Engineer: A histidine on one of the target's helices sits against several binder side chains at once. It belongs to a TetR family transcriptional regulator from Corynebacterium durum, and the sequence may cover just one domain.

The target is: MAPEQRQALIISAAIDVFSTSAYEATPLARIAKAAGTSEALIHKYFDNKATLYAQALATTYRELRERQKDADHPEHATRERICTGLLVYLDFLTEQPPGWAAILAHPGNEPQPAVEVRTNAIQDYASTIVDMIGGIHLDRDLYAINGFFGFLAVACLRWIEQGCPDDHRHSLIDAALGGLQGALGDWRS

The starting 64-residue minibinder is: MKDYTDEELVEIAKELSKYDYRLQYYYEKLQKAKTEKEREKITKGVRAYVQSPSYDEFLKKYLQ

Analyst: That is the target's His170, among aspartates and the nonpolar Cys83 and Leu87. The binder approaches mainly through its second and third helices. All structures and binding outcomes here are predictions, with no measured affinities behind them.

Engineer: What does E28R do? The binder's Glu28, on helix 2, hydrogen-bonds to His73 in a target loop.

Analyst: Predicted affinity decreases sharply. Arginine keeps the hydrogen bond and also rests against His73, so the contacts do not explain the loss. The charge reversal may be responsible.

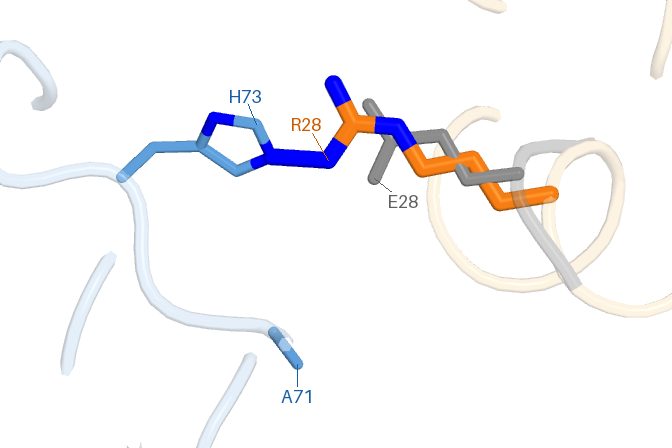
E28R near the target's Ala71 and His73, with the old side chain gray, the new one orange and target residues blue. Throughout, dashed lines are the polar contacts of just the one model drawn; the text goes by what most predictions agree on, which may be fewer bonds.

Engineer: And Y21R? The binder's Tyr21, also on helix 2, hydrogen-bonds to the target's Arg79 and lies against Glu80 and Cys83.

Analyst: Predicted binding is reduced. Arginine touches His76 and Glu80, but gives up the hydrogen bond and Cys83. A positive charge may be unwelcome near Arg79.

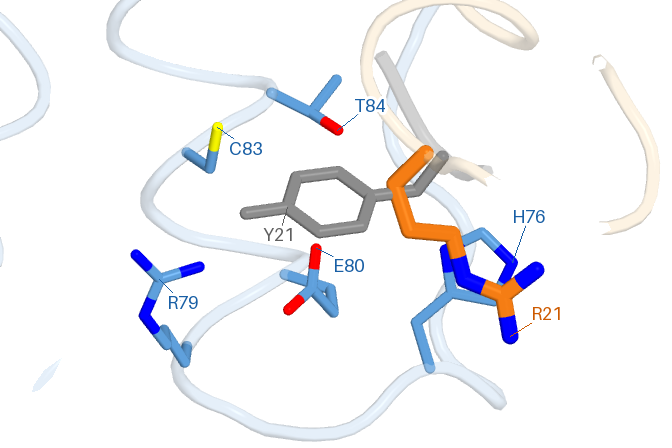
Y21R with the target's His76, Arg79, Glu80, Cys83 and Thr84.

Engineer: How does Y21Q fare, replacing that same tyrosine?

Analyst: It is predicted to be advantageous, and becomes the incumbent, the best design so far. Glutamine retains Glu80 and Cys83, reaches His76 and hydrogen-bonds to the target's Thr84. A slimmer, neutral, polar side chain seems to suit this spot.

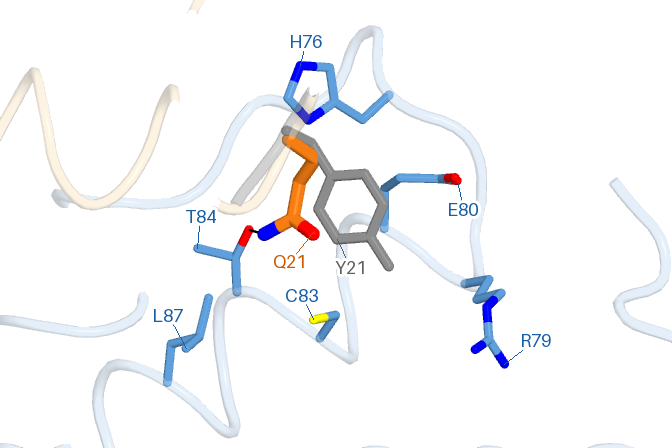
Y21Q among the target's His76, Glu80, Cys83 and Thr84.

Engineer: Take K41L, A48Q and Y49H together, on binder helix 3. Lys41 hydrogen-bonds to the target's Thr94, Ala48 grazes Asp166, Asp167 and His170, and Tyr49 leans on His170.

Analyst: The set is predicted to be severely damaging. It yields no reliable binding arrangement, so new contacts cannot be read and no single substitution can be blamed.

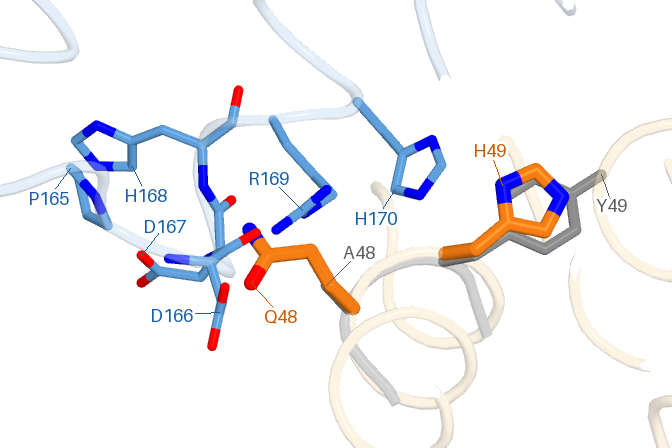
A48Q and Y49H laid onto the earlier design's pose, near the target's Asp166, Asp167 and His170.

Engineer: What about R22Y? Arg22, on binder helix 2, touches the target's Cys83 and Leu87, hydrogen-bonds to His170 and forms a salt bridge with Asp174, though it sits near the similarly charged Arg79.

Analyst: Predicted affinity decreases. Tyrosine fits against Cys83, Leu87, His170, Ile173 and Asp174, hydrogen-bonding to that aspartate. But the salt bridge goes, the binder's Gln21 loses its bond to Thr84, and its Gln24 leaves His73. Those losses may outweigh the extra packing.

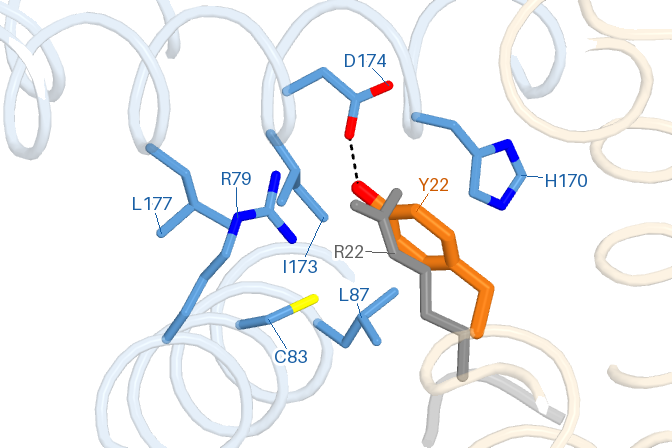
R22Y among the target's Cys83, Leu87, His170, Ile173 and Asp174.

Engineer: Suppose R22Y comes with Y49D and S54K. The binder's Arg22 and Tyr49 both contact His170, and its Ser54, on helix 4, hydrogen-bonds to Asp174.

Analyst: Predicted binding is greatly reduced, and the binder cannot be placed with confidence. Trading an aromatic ring for a negative charge near target aspartates could hurt, but Y49D is not isolated.

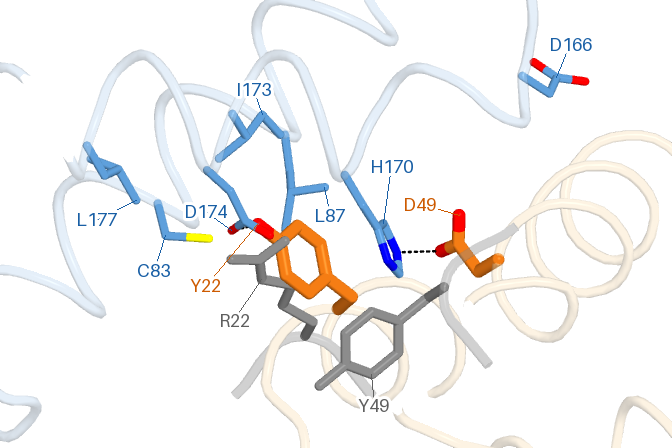
R22Y and Y49D near the target's Asp166, His170 and Asp174.

Engineer: And R22N, for the arginine that spans from Cys83 to Asp174?

Analyst: Predicted affinity decreases steeply. Asparagine touches only His170, and the binder's Gln24 loses its hydrogen bond to His76. It is probably too short to cover the nonpolar patch or reach Asp174.

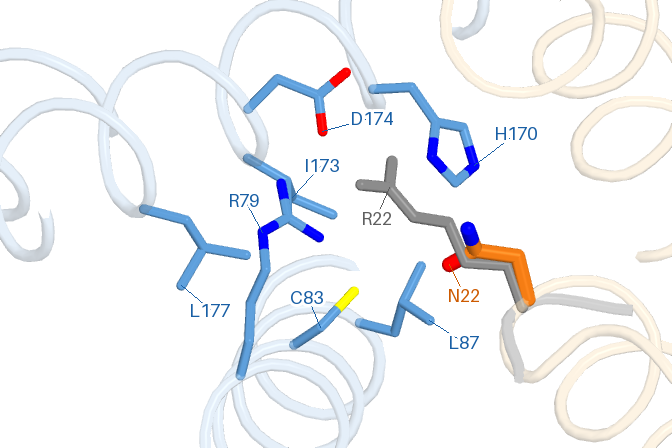
R22N with the target's Cys83, Leu87, His170 and Asp174.

Engineer: What happens with G45R? Gly45, on binder helix 3, only brushes His170.

Analyst: Predicted binding is improved, making this variant the incumbent. Arginine forms salt bridges with the target's Asp91 and Asp166, and hydrogen-bonds to Thr94 in place of the binder's Lys41. It also lies against the target's Arg169, but the flanking acids likely offset that repulsion.

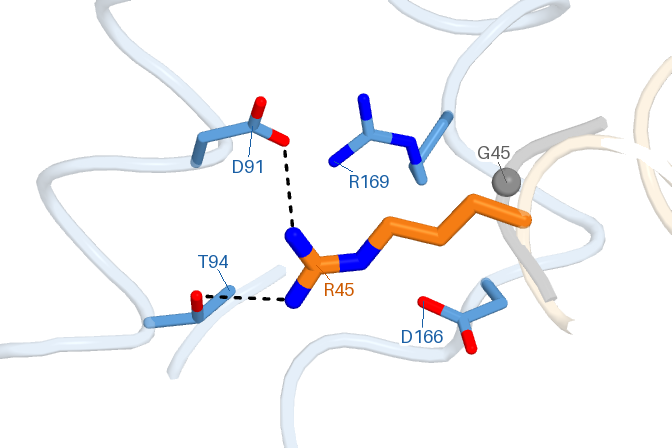
G45R among the target's Asp91, Thr94, Asp166 and Arg169.

Engineer: Consider Q24F. Gln24, on binder helix 2, hydrogen-bonds to the target's loop residues His73 and His76.

Analyst: This substitution is predicted to be damaging. Phenylalanine nestles against these histidines but cannot hydrogen-bond to them. The binder's Gln21 gains a bond to His76, while its Arg22 loses the one to His170. Ring packing apparently does not repay the polar losses here.

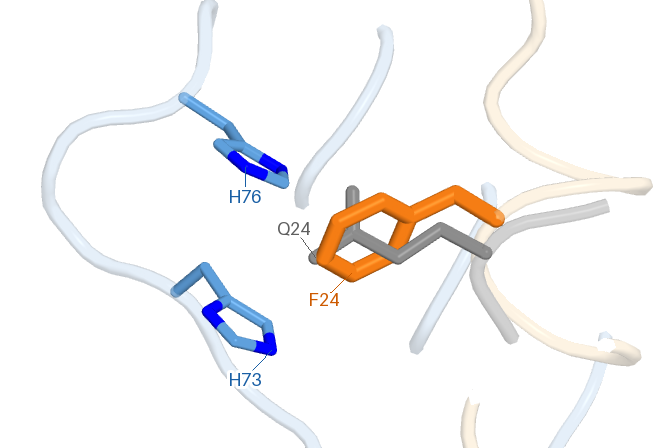
Q24F beside the target's His73 and His76.

Engineer: How about R22H, Y26W and E28M, all on binder helix 2? Arg22 pairs with Asp174, Tyr26 hydrogen-bonds to Arg169 and His170, and Glu28 bonds to His73.

Analyst: Together they are predicted to be heavily damaging, and no trustworthy complex emerges. Each alters a polar contact, so their shares cannot be separated.

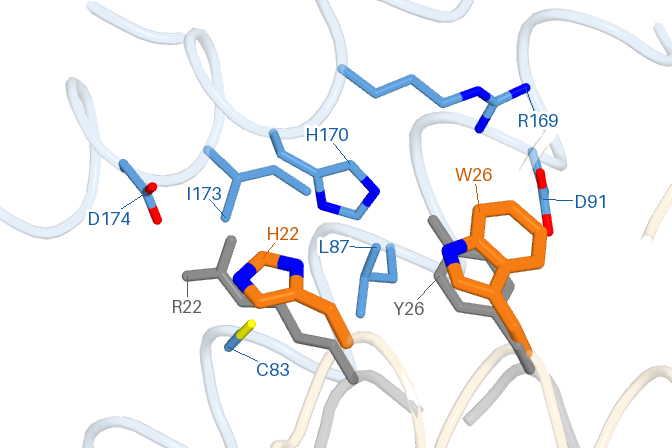
R22H and Y26W near the target's Leu87, Arg169, His170 and Asp174.

Engineer: What of V46I? Val46, on binder helix 3, has no lasting contact with the target.

Analyst: It is predicted to be tolerated, with no real change. Isoleucine also stays clear, so its extra methyl group probably matters little. The incumbent keeps valine.

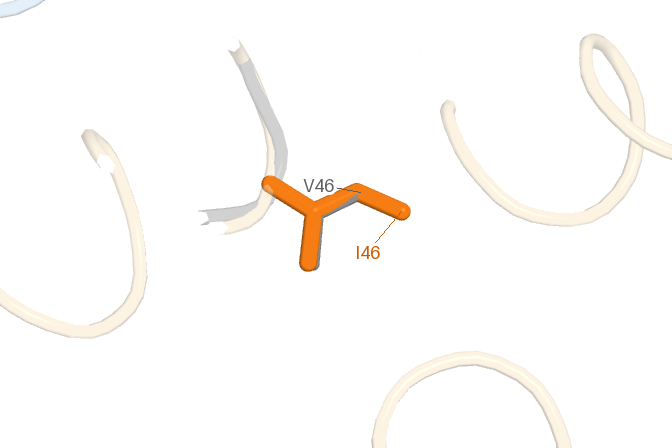
V46I, with no target residue close enough to draw.

Engineer: What does R22Y do with the binder's Arg45 present? Arg22 still touches Cys83, Leu87 and His170 and pairs with Asp174.

Analyst: Now predicted binding is essentially unchanged, and the incumbent stays. Tyrosine again adds Ile173, and hydrogen-bonds to Asp174 and this time the His170 backbone. The binder's Gln24 loses its bond to His73, but Arg45 settles against Asp166. That anchor may make the lost salt bridge affordable.

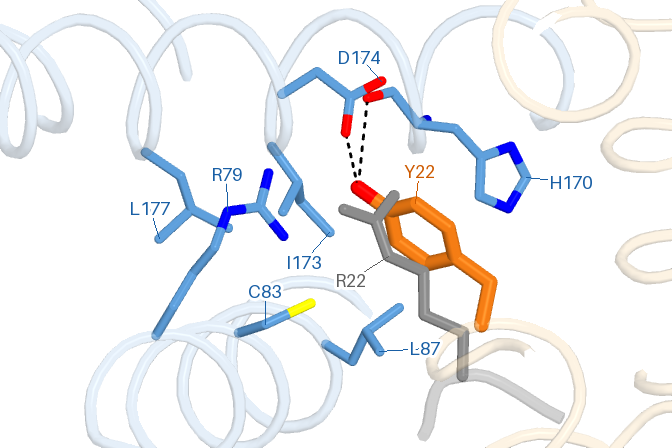
R22Y with the target's Cys83, Leu87, His170, Ile173 and Asp174.

Engineer: And R22Y, Q24F and D56E combined? Arg22 holds Asp174 and Gln24 bonds to the loop histidines, while Asp56, on binder helix 4, has no steady target partner.

Analyst: Predicted affinity increases, and all three substitutions enter the incumbent. Tyr22 repeats its packing and hydrogen bonds, Phe24 rests on His73 and His76, and Gln21 bonds to His76. Glu56 makes no steady contact. Perhaps tyrosine loosens the glutamine's hold on His73, making phenylalanine less costly. D56E is never isolated, though, so the credit belongs to the combination.

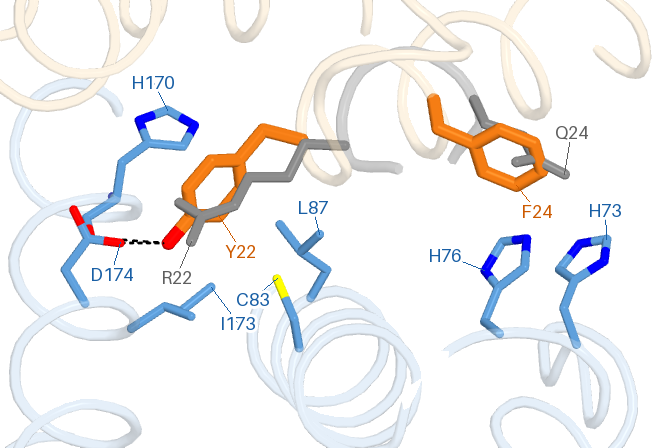
R22Y and Q24F with the target's His73, His76, Leu87, His170 and Asp174.

Engineer: How does K44D fare? Lys44, on binder helix 3, just skims the target's Asp166.

Analyst: Predicted binding is about unchanged, so lysine stays. Aspartate is equally marginal there, probably too peripheral for the charge reversal to count.

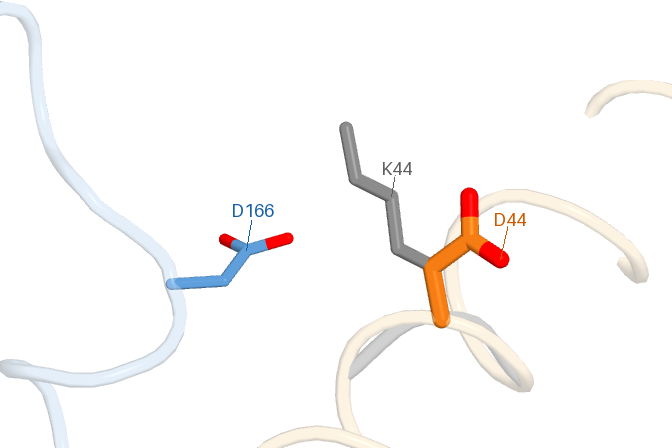
K44D near the target's Asp166.

Engineer: And E36K? Glu36, on the same helix, makes no consistent target contact.

Analyst: The substitution is predicted to be tolerated, without a gain, and is not kept. Lysine finds no partner either. The binder's Glu57 comes near the likewise negative Asp174, at no evident cost.

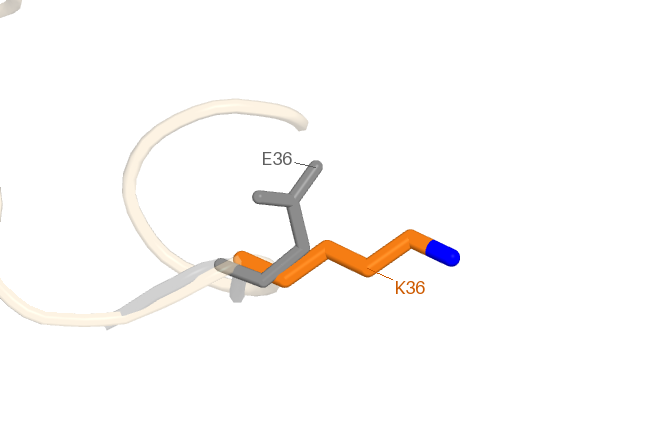
E36K, with no target residue near enough to show.

Engineer: What about Y22L? The binder's Tyr22 covers Cys83, Leu87 and Ile173 and hydrogen-bonds to Asp174 and the His170 backbone.

Analyst: Predicted binding is drastically reduced. Leucine touches only Leu87 and His170, and the binder's Tyr26 loses its hold on Arg169 and His170. Nonpolar character alone seems insufficient without length and a polar tip.

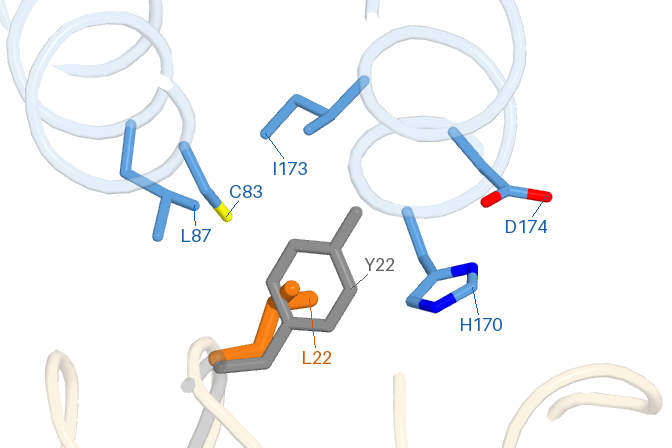
Y22L among the target's Cys83, Leu87, His170, Ile173 and Asp174.

Engineer: Which design comes out best overall?

Analyst: The one carrying Y21Q, R22Y, Q24F, G45R and D56E. Its predicted binding is greatly improved over the start, and its modelled interface is confident.

Its sequence is: MKDYTDEELVEIAKELSKYDQYLFYYYEKLQKAKTEKEREKITKRVRAYVQSPSYEEFLKKYLQ

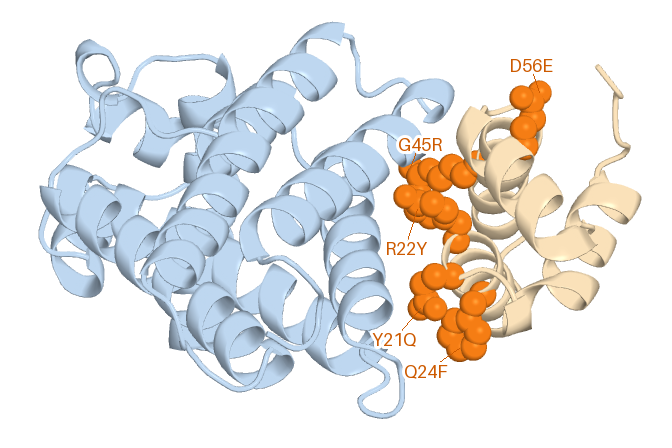
The whole final complex, with the target pale blue, the binder pale orange and the side chains that differ from the start as orange spheres.

Engineer: So what does this target want from a binder?

Analyst: The predictions favor a long side chain with a hydrogen-bonding tip at binder position 22, tyrosine or arginine, reaching from the target's Cys83 and Leu87 to Asp174. They favor arginine at 45, between Asp91 and Asp166, and neutral glutamine at 21, by Thr84. Phenylalanine at 24 is favored only in company with Tyr22 and Glu56.

The binder's Tyr25 covers Leu87 and Val88, its Tyr26 and Tyr49 meet His170, and its Ser54 bonds to Asp174, though none is varied alone. Glutamate is preferred to arginine at 28, facing His73. The predictions argue against arginine at 21, shorter side chains such as asparagine or leucine at 22, and combined changes that replace Tyr26 or Tyr49 beside His170.